Client: An aspartate sits on a loop at this site, its negative charge right beside a hydrophobic valine. The target is a LytR/AlgR family response regulator transcription factor from Coprobacillaceae, possibly just one domain of it, and the binder is a nanobody.

Target sequence: MLLKDIFYMERKLRTTFIVTPTHTYSTSEKLEDLLKRLGETFAMPHRSYIINLKMVQEITKDSALLVDGTSIPISRSYYKTLKDQINNLIP

Starting nanobody: QVQLQESGGGLVQPGGSLRLSCAASGFTFSDSAMSWVRQAPGEGREWVSTISARRGTPYYADSVKGRFTIARDNVKNTLYLLMDSLKSDDTAVYYCARRVPNRPPLYYWGQGTQVTVSS

The two are predicted to dock like this:
Amino acid sequence: MLLKDIFYMERKLRTTFIVTPTHTYSTSEKLEDLLKRLGETFAMPHRSYIINLKMVQEITKDSALLVDGTSIPISRSYYKTLKDQINNLIP
Amino acid sequence: QVQLQESGGGLVQPGGSLRLSCAASGFTFSDSAMSWVRQAPGEGREWVSTISARRGTPYYADSVKGRFTIARDNVKNTLYLLMDSLKSDDTAVYYCARRVPNRPPLYYWGQGTQVTVSS
Repeated sequence: MLLKDIFYMERKLRTTFIVTPTHTYSTSEKLEDLLKRLGETFAMPHRSYIINLKMVQEITKDSALLVDGTSIPISRSYYKTLKDQINNLIP
Repeated sequence: QVQLQESGGGLVQPGGSLRLSCAASGFTFSDSAMSWVRQAPGEGREWVSTISARRGTPYYADSVKGRFTIARDNVKNTLYLLMDSLKSDDTAVYYCARRVPNRPPLYYWGQGTQVTVSS
């Protein structure tokens, strides 16, 4: 599995689902632990999600739209940090 | 039922060009993002490109940027991949793919079309 190909991750109960264009994987690892091993192109828009910023089509104040049509919620406390991370990726 | 049928693969020399097509039926094509995925022998599947729904914004893997162009024709319900400047590393079976963001996500695949780049 190539990390650069991940769309997003979602934590549901004790399971983290890792969604890619080709397959959905699962792990017991928590999002905060996974995020430590991921690069700066990944961010948390919400306590239950990690998204790949390179796969983001559009950001509003309450959601991130990914290239495949997936809408990921952005909680209010994460919005400014998320916007700053996206701006840092664009020269 | 969802059907995806790829065509246009073949044998081509390095530096050559091919256009792949994928005929889609059984769903509202214009409302769906569509992808190309490839698989070389002995390797896992590799994402190539995705085009968003409707008029479509294209996104590409780094390995194909500047050489490949994804396009959609929502009247003909057809997805395209225009491949230029082909290299031996591009040799693979190319699949048209649709992922529905259900819970769990649903993945739909065509049967694939072989692209072989060799001198």

How do they meet?

Consultant: Every structure and binding effect here is computed, and none is measured in a laboratory. Numbering is sequential along each chain, with no antibody scheme. In the nanobody's CDR3 loop, Arg99 forms a salt bridge with that aspartate, target Asp68, while Tyr107 lies along target residues Thr20 to Thr24. CDR1 also meets Asp68, CDR2 meets target Val67, and the framework rests against target Pro21, Thr22 and Met55.

Client: What happens with binder Pro101 to Arg?

Consultant: This CDR3 proline only grazes target Thr70. The mutation is predicted to be deleterious. No reliable pose emerges, so it is only a guess that the loop needs proline's stiffness.

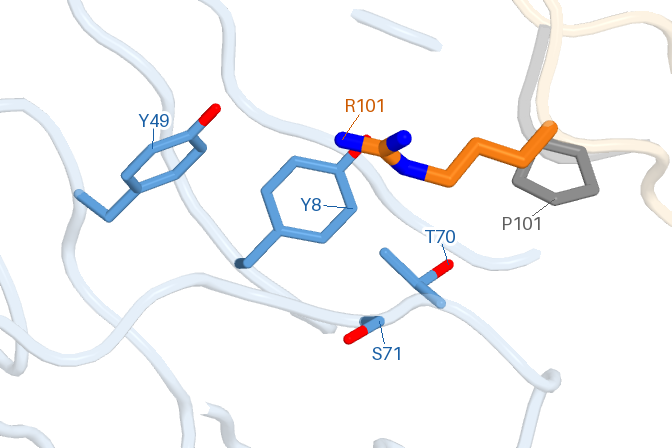
Pro101 to Arg, with the old side chain gray, the new one orange, and target Tyr8, Tyr49, Thr70 and Ser71 blue. In every panel, a dashed line is a polar contact in that particular model; a bond that most other predictions lack is treated as absent in the text.

Client: And binder Ser52 to Leu?

Consultant: Ser52, in CDR2, brushes target Gln57 and Val67. Predicted binding is reduced. The model cannot place this variant with confidence; perhaps leucine needs more room than the site offers.

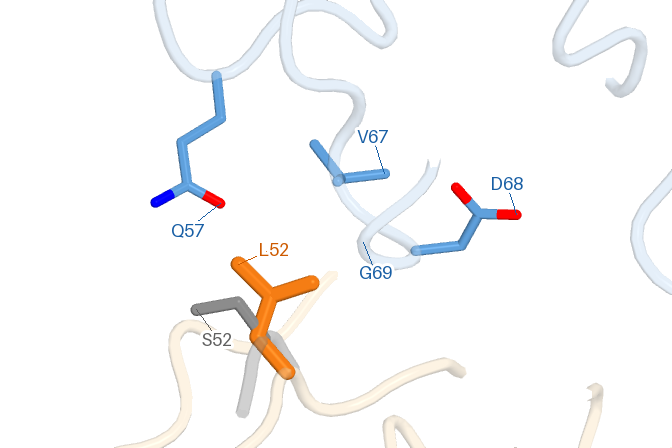
Ser52 to Leu, near target Gln57, Val67 and Asp68.

Client: What about binder Leu106 to Phe?

Consultant: This CDR3 leucine has no lasting contact with the target. Predicted binding is unchanged. Phenylalanine finds no stable partner either, and the starting design remains the current lead.

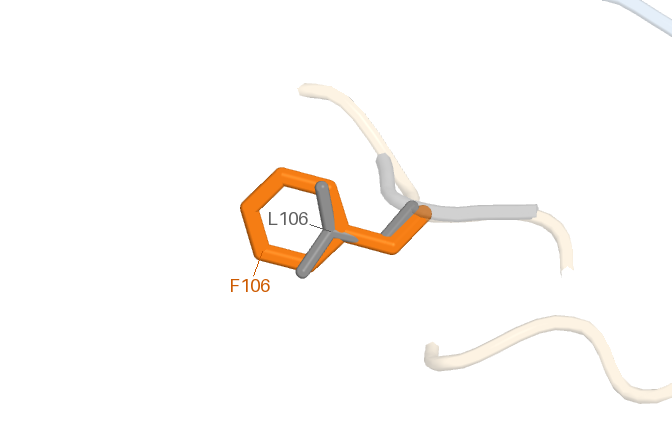
Leu106 to Phe, with no target residue close enough to draw.

Client: How does binder Thr57 to Asn fare?

Consultant: Thr57, in CDR2, just reaches target Gln57. The mutation is predicted to be neutral and is not kept. Asparagine skims Gln57 and Val67, suggesting an edge position where either polar side chain serves.

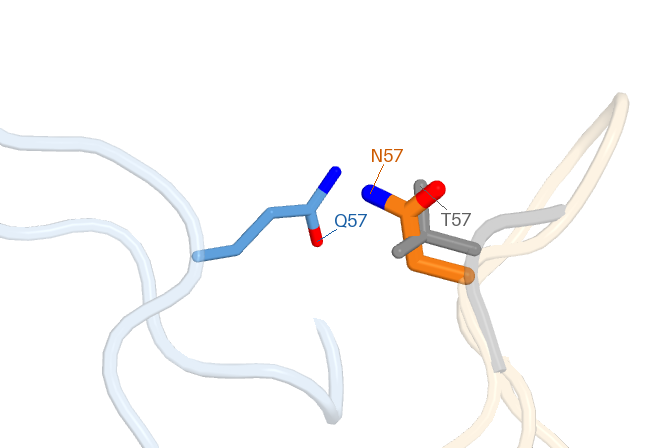
Thr57 to Asn, beside target Gln57.

Client: Suppose the mutation is binder Ser52 to Phe?

Consultant: This replaces the serine that lightly touches target Gln57 and Val67. The variant is predicted to bind worse. As with leucine, there is no dependable pose, which fits a shortage of space.

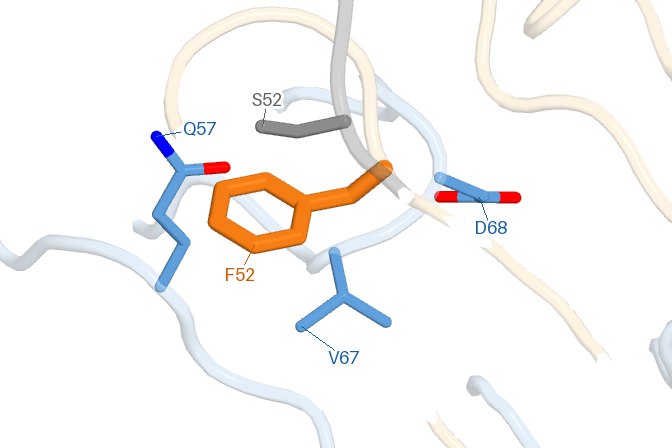
Ser52 to Phe, near target Gln57, Val67 and Asp68.

Client: What does binder Ala33 to Lys do?

Consultant: Ala33, in CDR1, sits against target Asp68. The result is a predicted loss, with no trustworthy placement. Lysine could in principle pair with aspartate, but a long side chain probably cannot fit where a methyl group already makes contact.

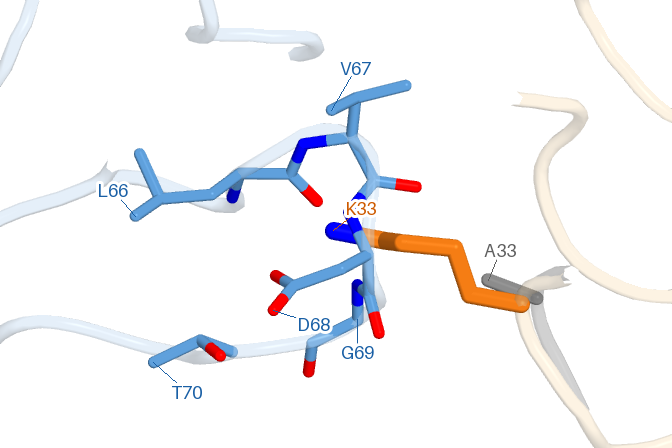
Ala33 to Lys, laid onto the earlier design's pose, near target Val67, Asp68 and Gly69.

Client: And binder Tyr59 to Phe?

Consultant: This CDR2 tyrosine leans on target Val67. Predicted binding is about the same, so tyrosine stays. Phenylalanine touches target Lys54, Met55, Val56, Gln57 and Val67, while binder Arg45 loses target Thr22. The hydroxyl seems dispensable, and broader contact need not mean a better design.

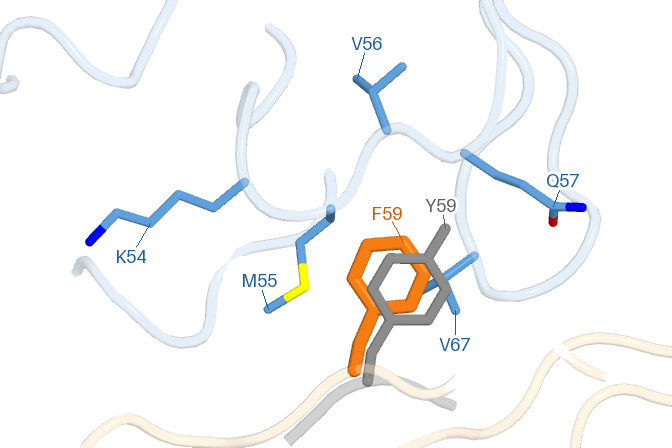
Tyr59 to Phe, among target Lys54, Met55, Val56, Gln57 and Val67.

Client: What comes of binder Pro105 to Asn?

Consultant: Pro105, in CDR3, makes glancing contact with target Val19 and Thr24. This trial gives a large predicted gain, and the variant becomes the current lead. Asparagine itself only brushes Thr24, but the backbone of binder Pro104 now hydrogen-bonds to that residue. Binder Trp47 also gains contact with target Asp5, while binder Arg99 loses target Phe7. Removing proline's ring may let the loop settle against the target's strand.

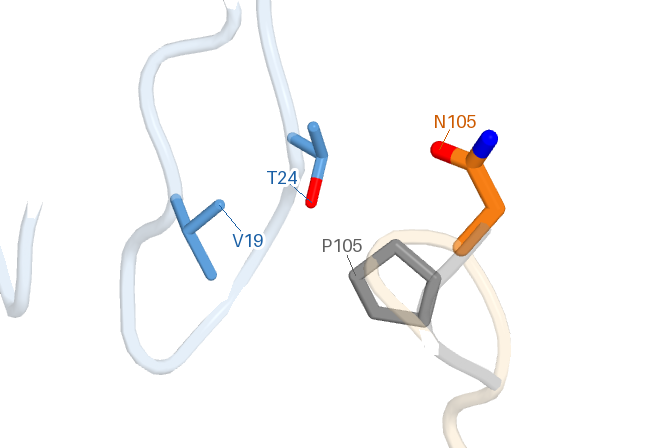
Pro105 to Asn, beside target Val19 and Thr24.

Client: With Asn105 in place, what about binder Tyr107 to Trp?

Consultant: The tyrosine lies against target Pro21, Thr22 and His23. It hydrogen-bonds to the backbone of Thr20, His23 and Thr24, and to Thr24's side chain. By the model, the variant is far less likely to bind. Tryptophan keeps the packing but none of those bonds, which suggests that an aromatic ring alone is not enough.

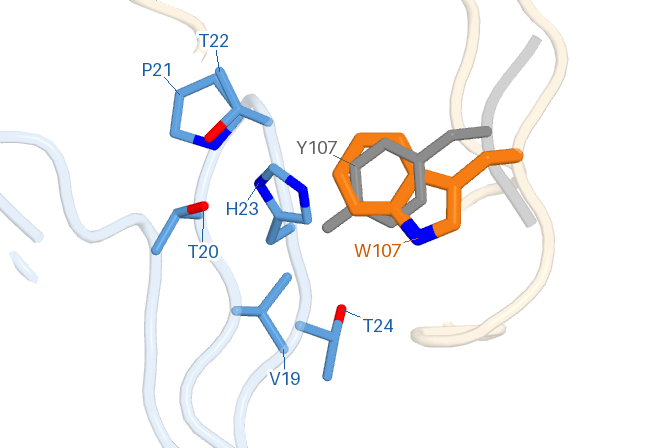
Tyr107 to Trp, along target Val19 to Thr24.

Client: How does binder Ser52 to Phe behave in the current lead?

Consultant: Serine still sits at the fringe of target Gln57 and Val67. This time the predicted loss is large, again without a credible pose. The change in CDR3 apparently does nothing to make room here.

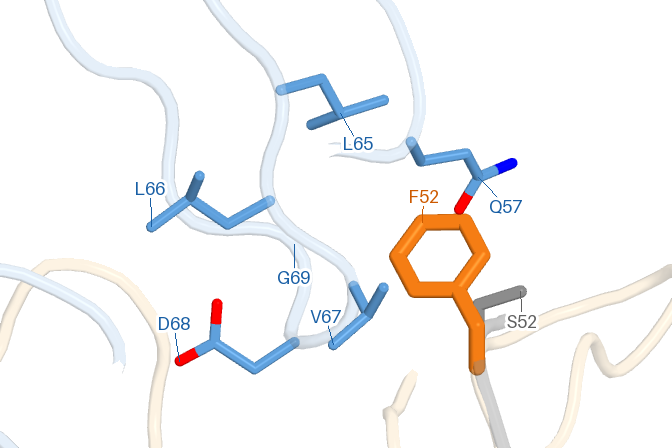
Ser52 to Phe, near target Gln57 and Leu65 to Gly69.

Client: And binder Arg99 to Glu?

Consultant: Besides its salt bridge to target Asp68, the arginine touches target Val19 and hydrogen-bonds to target Thr70. Predicted binding is greatly reduced. The complex is too uncertain to read, but a negative charge facing Asp68 would plausibly turn attraction into repulsion.

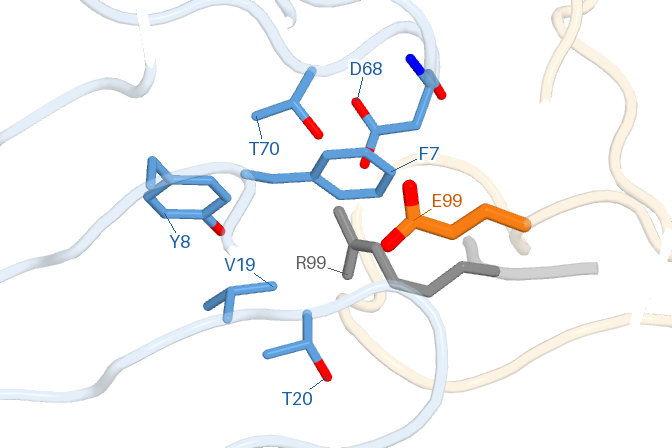
Arg99 to Glu, among target Phe7, Val19, Asp68 and Thr70.

Client: What does binder Leu106 to Phe do alongside Asn105?

Consultant: The leucine still has no steady partner on the target. The variant is predicted to bind better and becomes the current lead. Phenylalanine makes no lasting contact itself, yet binder Arg99 regains target Phe7 and binder Pro104 meets target Val19. The ring may shape the loop indirectly. Since the same mutation is neutral beside Pro105, its benefit appears to depend on Asn105.

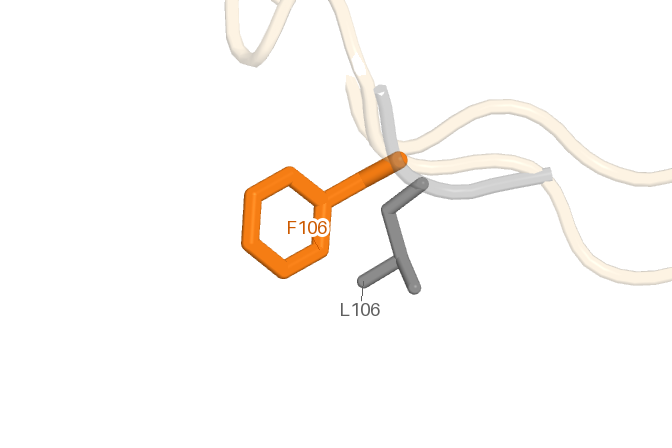
Leu106 to Phe, with no target residue within drawing range.

Client: Carrying both mutations forward, what about binder Ala33 to Thr?

Consultant: Alanine's methyl group rests on target Asp68. The mutation is predicted to be strongly deleterious. Threonine keeps that contact and adds a hydrogen bond to the backbone of target Val67, but binder Arg99 loses target Phe7 and binder Asn105 loses target Thr24. As with lysine, extra bulk may disturb how the nanobody sits.

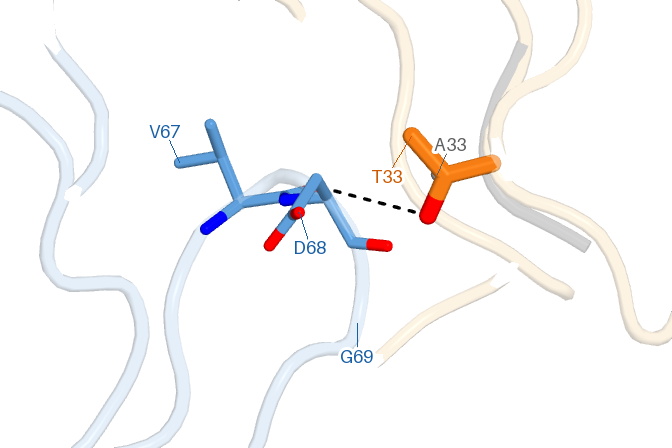
Ala33 to Thr, beside target Val67, Asp68 and Gly69.

Client: How about binder Arg99 to Gln?

Consultant: Arginine now lies against target Phe7 and Val19 while bonding to Asp68 and Thr70. The variant is predicted to bind far worse, and its placement is unresolved. Glutamine is polar but shorter and uncharged, so merely avoiding repulsion seems insufficient.

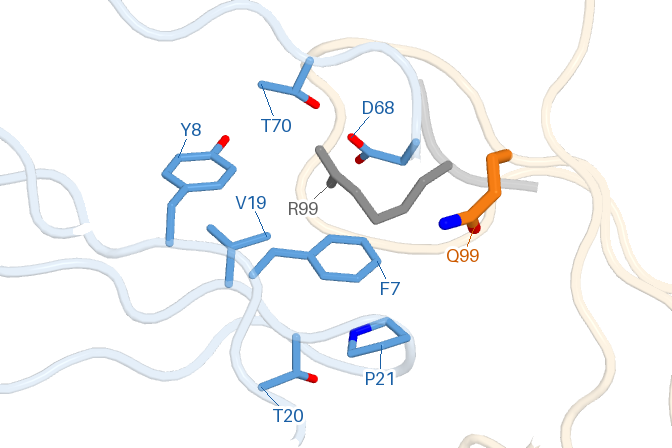
Arg99 to Gln, among target Phe7, Val19, Asp68 and Thr70.

Client: And binder Tyr107 to Ala?

Consultant: Tyrosine supplies both packing and hydrogen bonds along target Thr20 to Thr24. There is a large predicted loss. Alanine holds no stable contact, and binder Arg99 also loses target Phe7, Val19 and Thr70. The tyrosine may therefore help position the rest of CDR3.

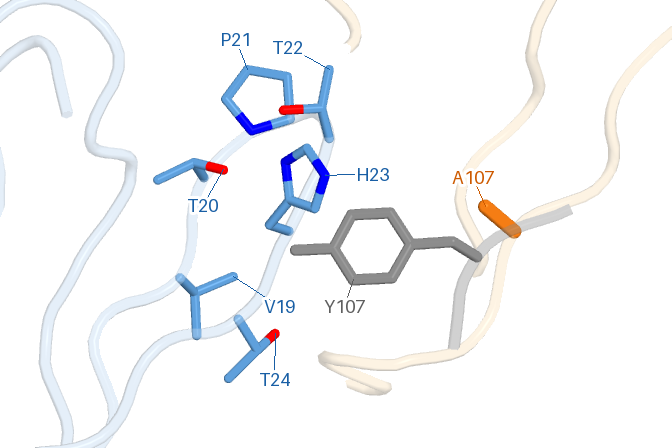
Tyr107 to Ala, along target Val19 to Thr24.

Client: What if it is binder Tyr107 to Arg?

Consultant: The same ring and hydroxyl along target Thr20 to Thr24 are replaced. Predicted binding is sharply reduced. Arginine does hydrogen-bond to the backbone of target Thr20, Pro21 and His23 and to Thr24's side chain, and it touches Thr22 and His23. However, the Pro21 packing and the Thr24 backbone bond disappear, and binder Asn105 loses Thr24. A flexible, charged chain probably cannot stand in for a rigid ring with a polar tip.

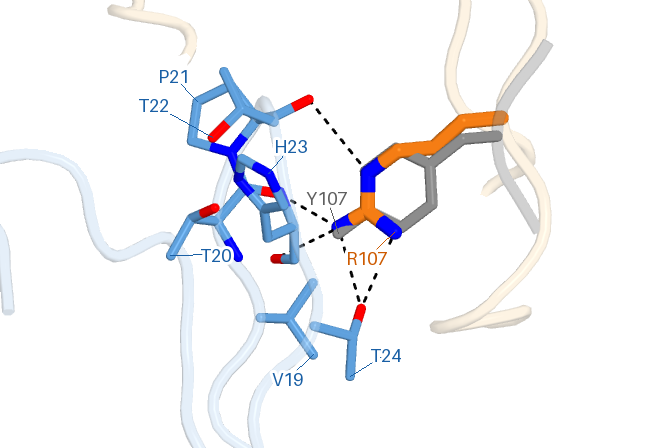
Tyr107 to Arg, along target Val19 to Thr24.

Client: What does binder Thr57 to Ser change?

Consultant: Threonine has only marginal contact with target Gln57. The mutation is predicted to be neutral and is not carried forward. Serine has no persistent contact, again suggesting that this position contributes little.

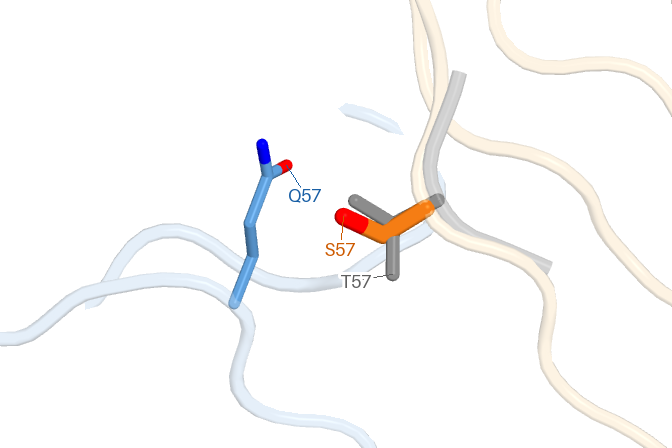
Thr57 to Ser, beside target Gln57.

Client: And binder Arg99 to Phe?

Consultant: Arginine combines packing against target Phe7 and Val19 with polar bonds to Asp68 and Thr70. The variant is much less likely to bind, by the model. Phenylalanine touches Phe7 and Asp68 but cannot form the salt bridge or the hydrogen bond. Binder Pro104 loses its bond to target Thr24, and binder Tyr107 its bond to that residue's backbone. Together with glutamate and glutamine, this points to a need for arginine's reach and charge.

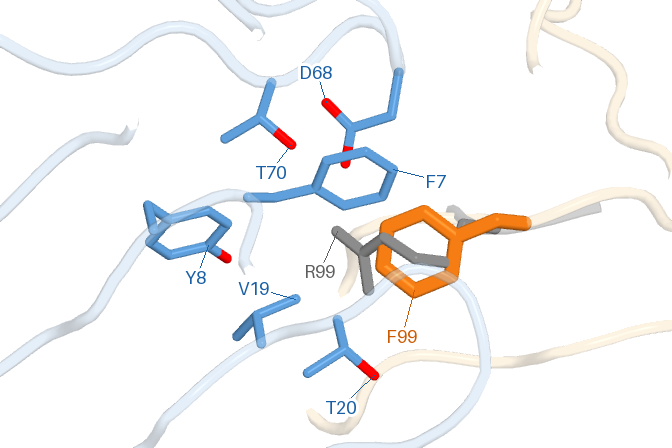
Arg99 to Phe, among target Phe7, Val19, Asp68 and Thr70.

Client: Which design is best overall?

Consultant: The one carrying Pro105 to Asn and Leu106 to Phe. It is predicted to bind far better than the start, though confidence in its modelled interface is moderate.

Final sequence: QVQLQESGGGLVQPGGSLRLSCAASGFTFSDSAMSWVRQAPGEGREWVSTISARRGTPYYADSVKGRFTIARDNVKNTLYLLMDSLKSDDTAVYYCARRVPNRPNFYYWGQGTQVTVSS

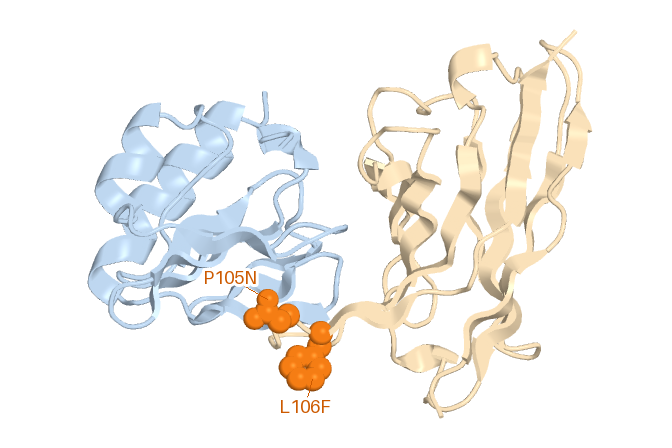
The whole final complex, with the target pale blue, the binder pale orange, and the changed side chains, Asn105 and Phe106, as orange spheres.

Client: So what does this target want from a binder?

Consultant: The predictions favor two CDR3 anchors. One is a long, positive arginine at 99, crossing target Phe7 and Val19 to pair with Asp68. The other is tyrosine at 107, combining ring packing with hydrogen bonds along target Thr20 to Thr24. Between them, asparagine at 105 and then phenylalanine at 106 help, probably through loop shape. Binder framework residues Val37, Arg45, Trp47 and Trp109 add packing around target Pro21 and Thr22, though no trial tests them.

The predictions also favor keeping the binder's Ala33 and Ser52 small, and proline over arginine at 101. Position 57 tolerates small polar residues, and 59 takes tyrosine or phenylalanine. They argue against adding bulk beside target Val67 and Asp68, and against trading either anchor for a side chain that offers only part of its chemistry.